# Design review: a nanobody against a CENP-V/GFA domain protein

The starting design was a 113-residue nanobody (VHH) against a CENP-V/GFA domain-containing protein from Sphingomonadales, of which the sequence below may be a single domain. Every verdict on binding came from scoring a predicted interface, so structures and outcomes alike were computed, not measured.

Target sequence: MGLVIAAGETREGGCHCGAVRFSFTVPEGAIIRRCNCTICAMKGVVMLDVPMASLKITRGEDALTLYTFGSGQAKHRFCSRCGIHTFHQLRSEPDHYGVNLACVDGVSIYELAQVPVFNGQRHPGDGNAYEYTGVLRFAPIKP

Starting nanobody: QVQLQESGGGLVQPGGSLRLSCAASGTISSDSPMGWYRQAPGKERELVASILARDLTLYAESVEGRFTISRDNVKNTLYLQMNSLKPEDTAMYYCRDQRHRSWGQGTQVTVSS

Residues are numbered sequentially along each chain, not by an antibody scheme.

All three CDRs met the target. Pro33 of CDR1 rested on target Tyr130 and Tyr132, while Leu52, Leu56 and Leu58 of CDR2 covered target Gln114, Pro116, Tyr132, Gly134 and Val135. CDR3 presented Arg96, Arg99 and Arg101, the last paired with target Asp49 and Glu93. The framework also took part, with Glu44 against target Ala6, Arg45 salt-bridged to target Glu28, and Trp103 on target Glu28 and Gly29.

A script chose the mutations. Each mutant was made from, and compared with, the best design so far, called the reference. All mutations were in the binder.

## The CDR3 arginines

Arg96→Thr replaced a residue that lay against target Gly29 and hydrogen-bonded to its backbone. By the model, the mutant was far less likely to bind than the starting design. It could not be placed reliably on the target, so its contacts were unknown. Threonine was probably too short to reach the backbone that arginine had held.

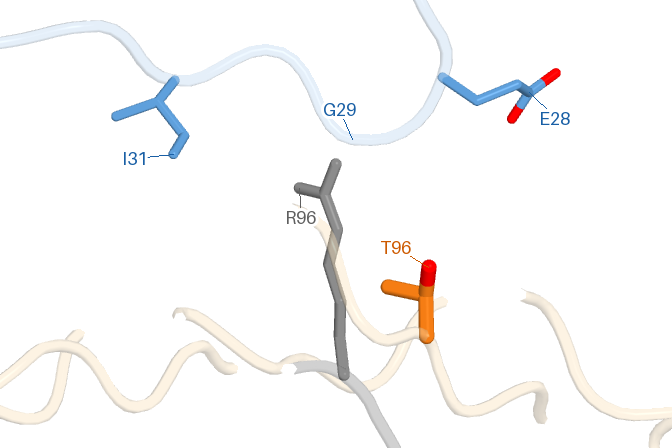
Arg96→Thr near target Glu28, Gly29 and Ile31, with the old side chain gray, the new one orange and target residues blue. Here and below, any dashes link polar atoms that lie close in one sampled model; some don't hold up in repeat predictions, and the text doesn't count them.

Arg99→Lys + Arg101→Ser changed the other two arginines. Arg99 had touched target Tyr130, and Arg101 had formed salt bridges with target Asp49 and Glu93, lying against target His96 and near the like charge of target Arg33. The model rated binding far less likely, and again the binder's position was uncertain. Losing the salt bridges was a plausible cause, but the two mutations could not be judged separately.

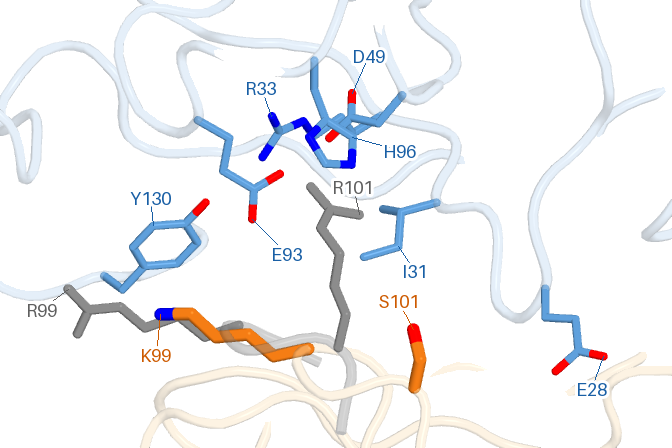
Arg99→Lys + Arg101→Ser with target Arg33, Asp49, Glu93, His96 and Tyr130.

## CDR2 and the edge of CDR1

Leu52→Ile altered a side chain resting on target Pro116 and Tyr132. This mutant came out less likely to bind in the model. Isoleucine kept both partners, and binder Tyr37 and Gln98 even gained contacts, so the contacts did not explain the decline. Branching closer to the backbone may have suited the loop poorly.

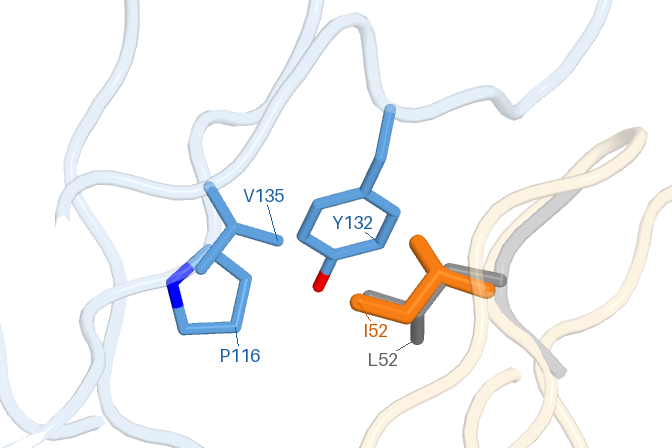
Leu52→Ile beside target Pro116, Tyr132 and Val135.

Ser30→Arg + Arg54→Pro changed a CDR1 and a CDR2 residue, neither in stable contact with the target. The pair made predicted binding more likely, and both were carried into a new reference. The new residues also stayed off the target, but binder Gln98 now touched target Ile31 and Tyr132 and hydrogen-bonded to the latter. The effect was presumably indirect, perhaps through loop shape, and could not be assigned to either mutation.

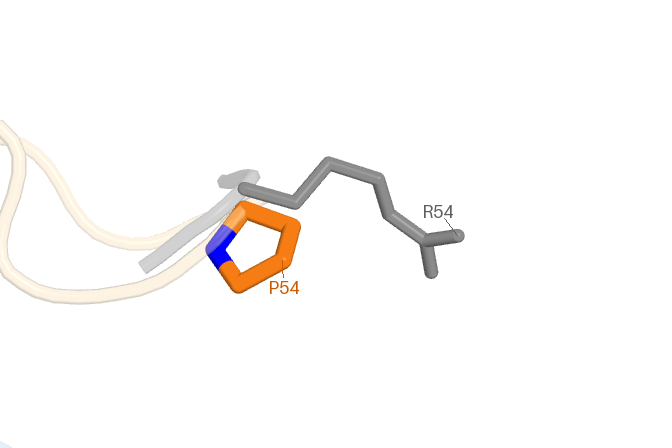
Arg54→Pro, with no target residue near enough to be drawn.

Leu58→Met replaced a CDR2 residue that, in this reference, touched target Gln114 and Val135. The model judged the mutant more likely to bind, and it became the reference. Methionine kept both contacts and took over target Pro116 from binder Leu52. Its longer, flexible, nonpolar side chain probably spread more easily across these target strands.

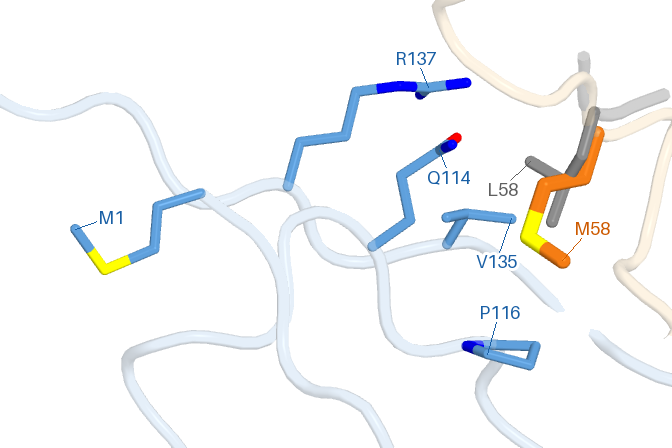
Leu58→Met among target Gln114, Pro116, Val135 and Arg137.

Leu56→Ile moved the branch point of a CDR2 side chain lying along target Tyr132, Thr133 and Gly134. Binding became far less likely, by the model. Isoleucine kept Thr133 and Gly134 but lost Tyr132, and the backbone hydrogen bond between binder Leu52 and that tyrosine disappeared. So did a hydrogen bond from binder Glu44 to the backbone of target Ala7, although binder Thr57 gained one to target Arg137. Leucine's reach to Tyr132 may have helped seat the whole loop.

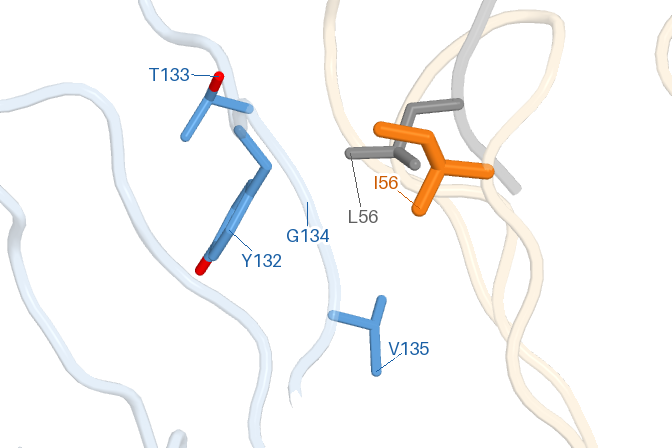
Leu56→Ile along target Tyr132, Thr133, Gly134 and Val135.

Ala53→Leu enlarged a CDR2 residue that sat against target Glu131. The result was a design the model found far less likely to bind. Leucine touched target Tyr132 instead, while binder Leu56 lost its contact with that residue and binder Leu52 lost its backbone bond to it. The added bulk seemed to displace its neighbors.

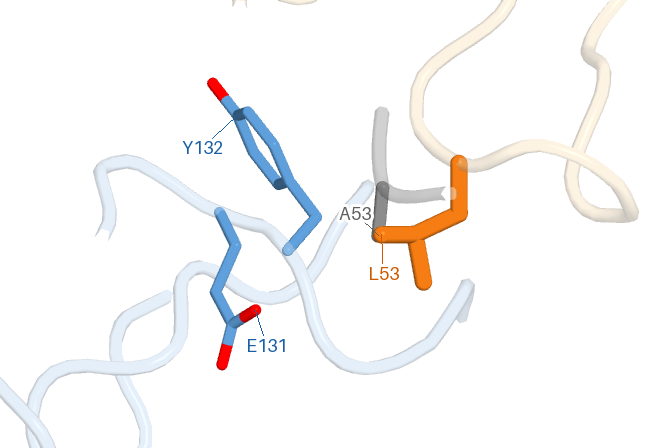
Ala53→Leu next to target Glu131 and Tyr132.

Leu52→Phe put an aromatic ring where leucine had both rested on target Tyr132 and paired with its backbone. The prediction made this mutant less likely to bind than the reference. Phenylalanine touched target Pro116 as well as Tyr132, but the backbone bond was gone, as was the packing of binder Gln98 against Tyr132. As with isoleucine, shape appeared to matter more than hydrophobicity alone.

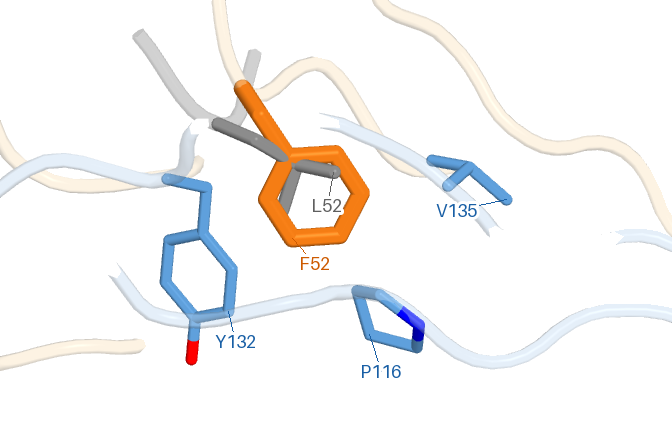
Leu52→Phe beside target Pro116, Tyr132 and Val135.

## CDR3 and CDR2 on either side of target Tyr132

Gln98→Asp shortened and charged a CDR3 residue that lay against target Ile31 and Tyr132 and hydrogen-bonded to the tyrosine. By the model, binding was less likely. Aspartate only grazed Ile31 and no longer engaged Tyr132. It probably lacked the necessary reach, and unlike glutamine's amide, its carboxylate could not donate a hydrogen bond.

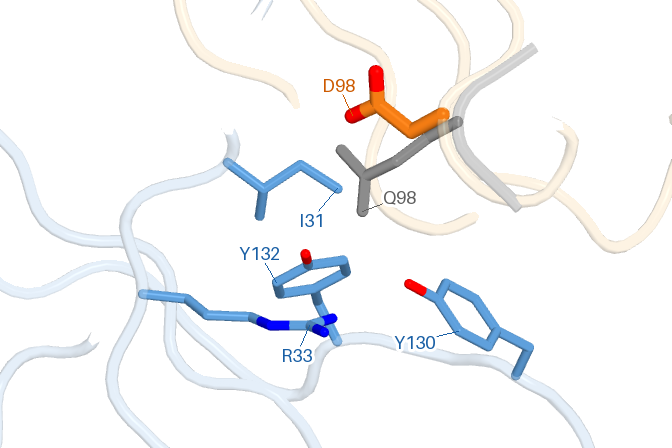
Gln98→Asp with target Ile31, Arg33, Tyr130 and Tyr132.

Met58→Glu brought a negative charge to the CDR2 position covering target Gln114, Pro116 and Val135. This mutant was computed to be less likely to bind. Glutamate made only glancing contact with the three, although binder Leu52 picked up Pro116 and binder Leu56 picked up Val135. A carboxylate, which is costly to strip of water, presumably suited this largely nonpolar patch poorly.

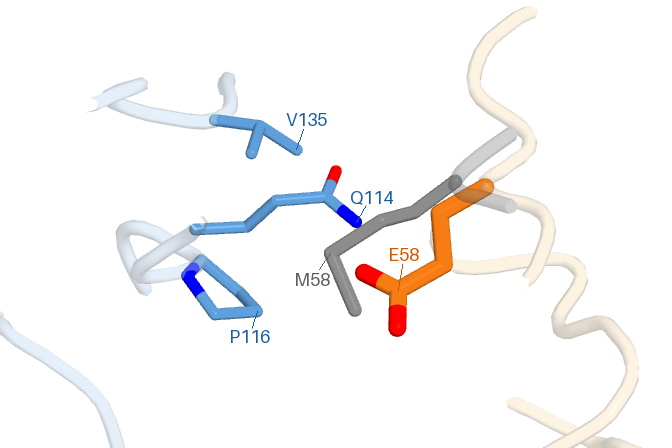
Met58→Glu over target Gln114, Pro116 and Val135.

Arg99→Val put a short, branched side chain where the CDR3 arginine had leaned on target Tyr130. The model rated it less likely to bind. Valine still touched Tyr130, and binder Gln98 gained a hydrogen bond there, but the bonds from binder Glu44 to target Ala7 and binder Leu52 to target Tyr132 were lost. Local contacts gave no clear reason. The same distant losses recurred in several mutants, suggesting a shift in how the whole binder sat.

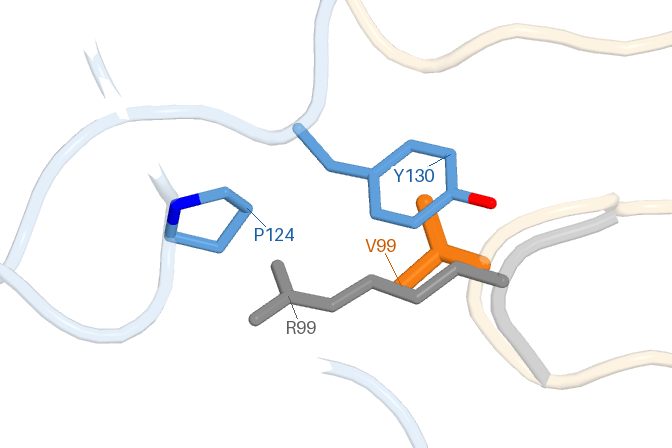
Arg99→Val near target Pro124 and Tyr130.

## CDR1 and CDR2 around target Glu131

Pro33→Gly + Ala53→Lys replaced the CDR1 proline on target Tyr130 and Tyr132 together with the alanine against target Glu131. The double mutant was far less likely to bind, according to the model. Lysine formed a salt bridge with Glu131, but glycine made no lasting contact, binder Asp31 came close to the like charge of Glu131, and binder Leu52 lost its backbone bond. Lost packing, a looser loop or bulk at position 53 could each have outweighed the salt bridge.

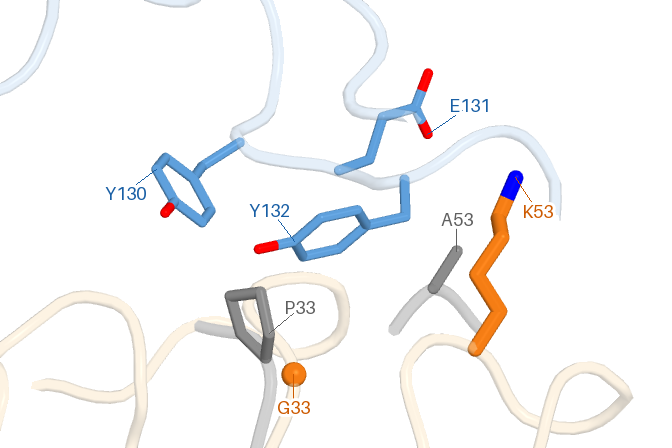
Pro33→Gly + Ala53→Lys facing target Tyr130, Glu131 and Tyr132.

Ala53→Asp changed that alanine alone, at its contact with target Glu131. Predicted binding was far less likely. Aspartate placed its negative charge near the glutamate, and target Tyr132 lost both its backbone bond to binder Leu52 and its contact with binder Leu56. Repulsion probably contributed, but uncharged leucine had caused the same losses, so limited room was the more general explanation.

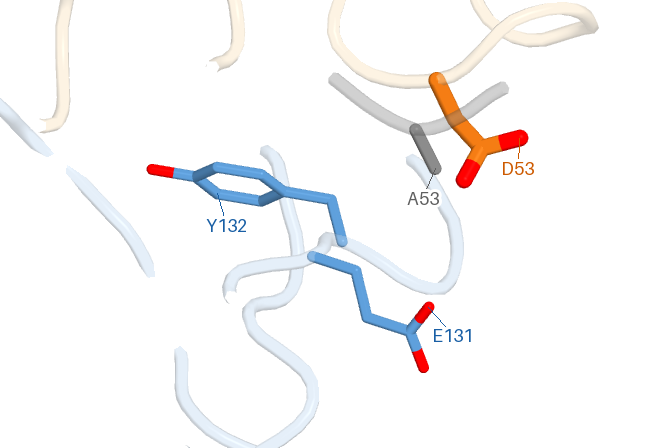
Ala53→Asp next to target Glu131 and Tyr132.

Asp31→Tyr + Leu52→His changed a CDR1 residue that only brushed target Tyr130, along with the leucine paired with target Tyr132. The model found this combination far less likely to bind. The new tyrosine lay against target Glu131, and histidine touched target Pro116 and Tyr132 without the backbone bond. Histidine thus resembled phenylalanine at this position, though its share of the decline could not be isolated.

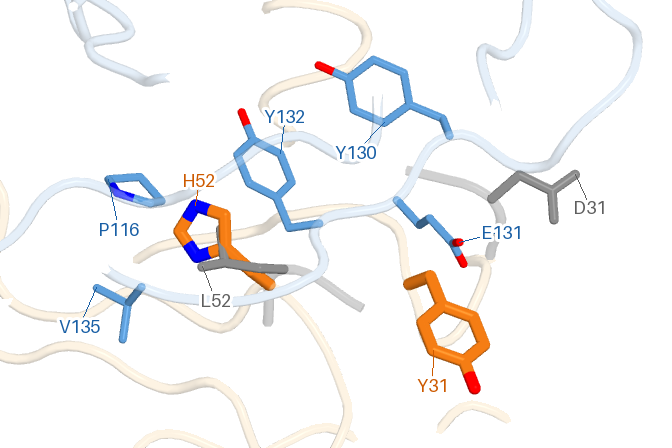
Asp31→Tyr + Leu52→His with target Pro116, Tyr130, Glu131 and Tyr132.

Pro33→Val exchanged the ring that rested on target Tyr130 and Tyr132 for a branched side chain. The mutant was more likely to bind, by the model, and became the reference. Valine kept both tyrosines. Binder Asp31 now touched target Ala129, binder Gln98 added a hydrogen bond to target Tyr130, and framework Glu64 formed a salt bridge with target Arg137, while binder Arg101 lost its packing on target Glu93 but kept the salt bridge. Valine may have preserved the nonpolar contact while relaxing proline's constraint on the backbone.

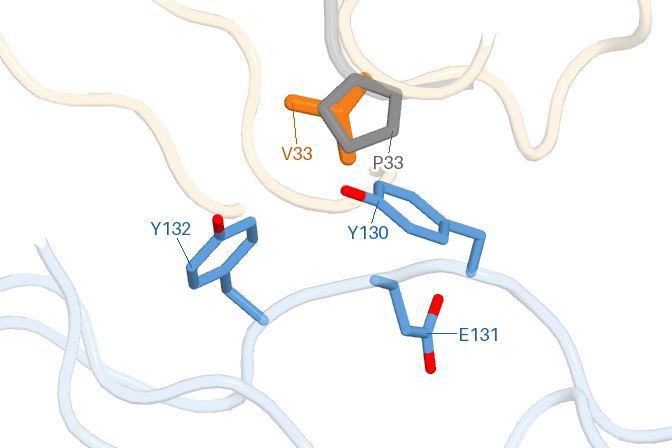
Pro33→Val facing target Tyr130, Glu131 and Tyr132.

## The CDR2 backbone bonds and the target's acidic patch

Leu52→Ile was tried on this newer reference, where leucine lay on target Tyr132 and shared a backbone hydrogen bond with it. Here the model made binding far less likely. Isoleucine still touched the tyrosine but lost the bond, and binder Ala53 came away from target Glu131. The penalty was larger than in the starting design, possibly because that design had no such bond to lose.

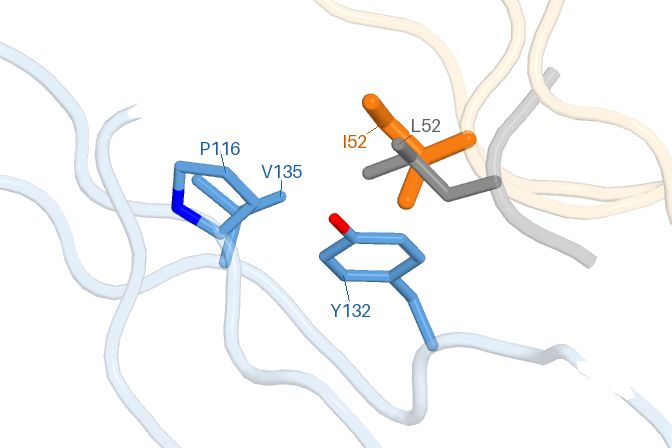
Leu52→Ile with target Pro116, Tyr132 and Val135.

Arg101→Glu reversed the charge of the CDR3 residue that bridged target Asp49 and Glu93, touched target His96 and lay near target Arg33. This left the design far less likely to bind in the model. Glutamate found no stable partner, and framework contacts with target Ala7 and Glu28 were also lost. The two acidic residues apparently mattered more than the nearby Arg33, making this a site for a positive charge.

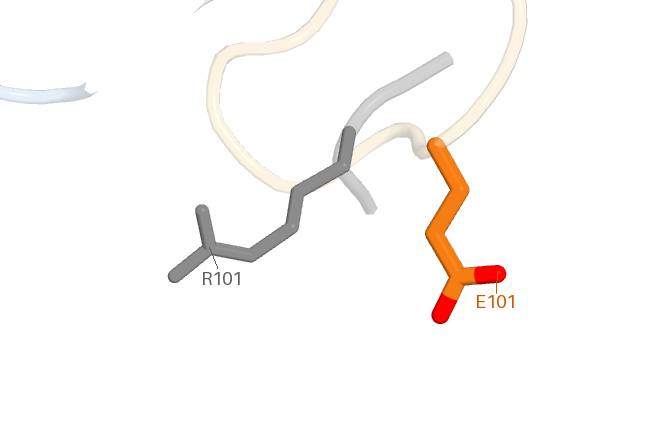
Arg101→Glu, with the old binder laid onto the new pose and no target residue near enough to be drawn.

Tyr59→Phe removed the hydroxyl from a CDR2 residue whose backbone hydrogen-bonded to target Gln114. By the model, the mutant was about as likely to bind as the reference, which was retained. The bond survived, as expected for a main-chain contact, while the salt bridge from binder Glu64 to target Arg137 was lost. Neither the hydroxyl nor that bridge seemed to contribute much.

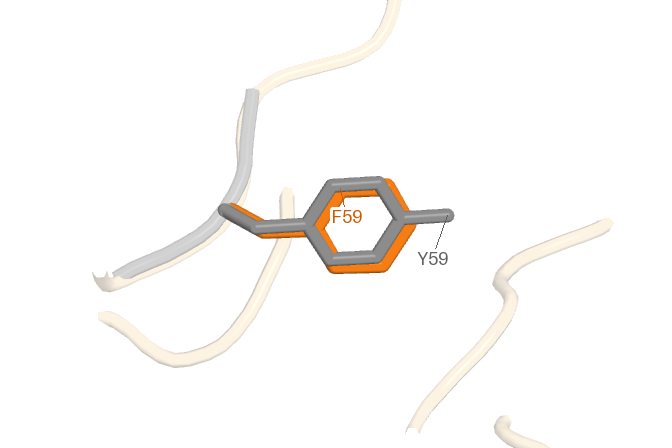
Tyr59→Phe, with no target residue near enough to be drawn.

## The whole interface

The best design carried Ser30→Arg + Pro33→Val + Arg54→Pro + Leu58→Met. By the model, it was far more likely to bind than the starting design, and its interface was predicted with confidence.

Final nanobody: QVQLQESGGGLVQPGGSLRLSCAASGTISRDSVMGWYRQAPGKERELVASILAPDLTMYAESVEGRFTISRDNVKNTLYLQMNSLKPEDTAMYYCRDQRHRSWGQGTQVTVSS

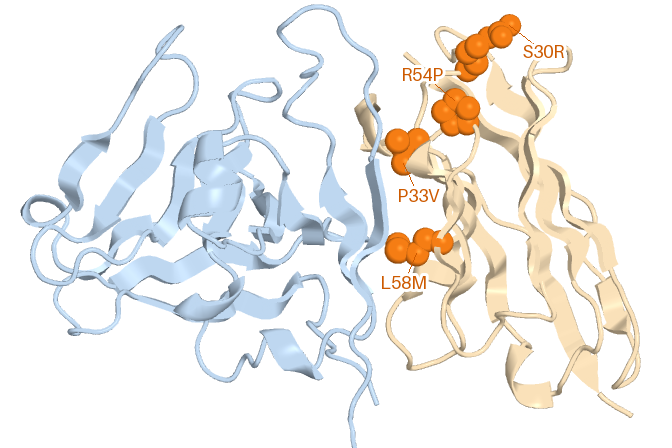
The final complex, with the target pale blue, the binder pale orange and the side chains that differ from the start as orange spheres.

The predictions favored a close fit around target Tyr130 and Tyr132. On the binder, that meant valine at 33, leucine at 52 with its backbone paired to Tyr132, a residue as small as alanine at 53, leucine at 56, and glutamine at 98 to hydrogen-bond with both tyrosines. Beside this cluster, they preferred flexible, nonpolar methionine at 58 over target Gln114, Pro116 and Val135.

They also favored keeping the CDR3 arginines: Arg96 at the backbone of target Gly29, Arg99 on target Tyr130, and Arg101 at target Asp49 and Glu93. Binder Arg30 and Pro54 were supported only as a pair, and position 59 accepted either tyrosine or phenylalanine. Framework Glu44, Arg45, Glu64 and Trp103 touched the target but were never varied.

The predictions disfavored isoleucine at binder positions 52 and 56, an aromatic ring at 52, larger residues at 53, short branched residues at 96 and 99, and negative charge at 53, 58, 98 or 101. New side-chain contacts did not rescue any mutant that lost the backbone pairing with target Tyr132.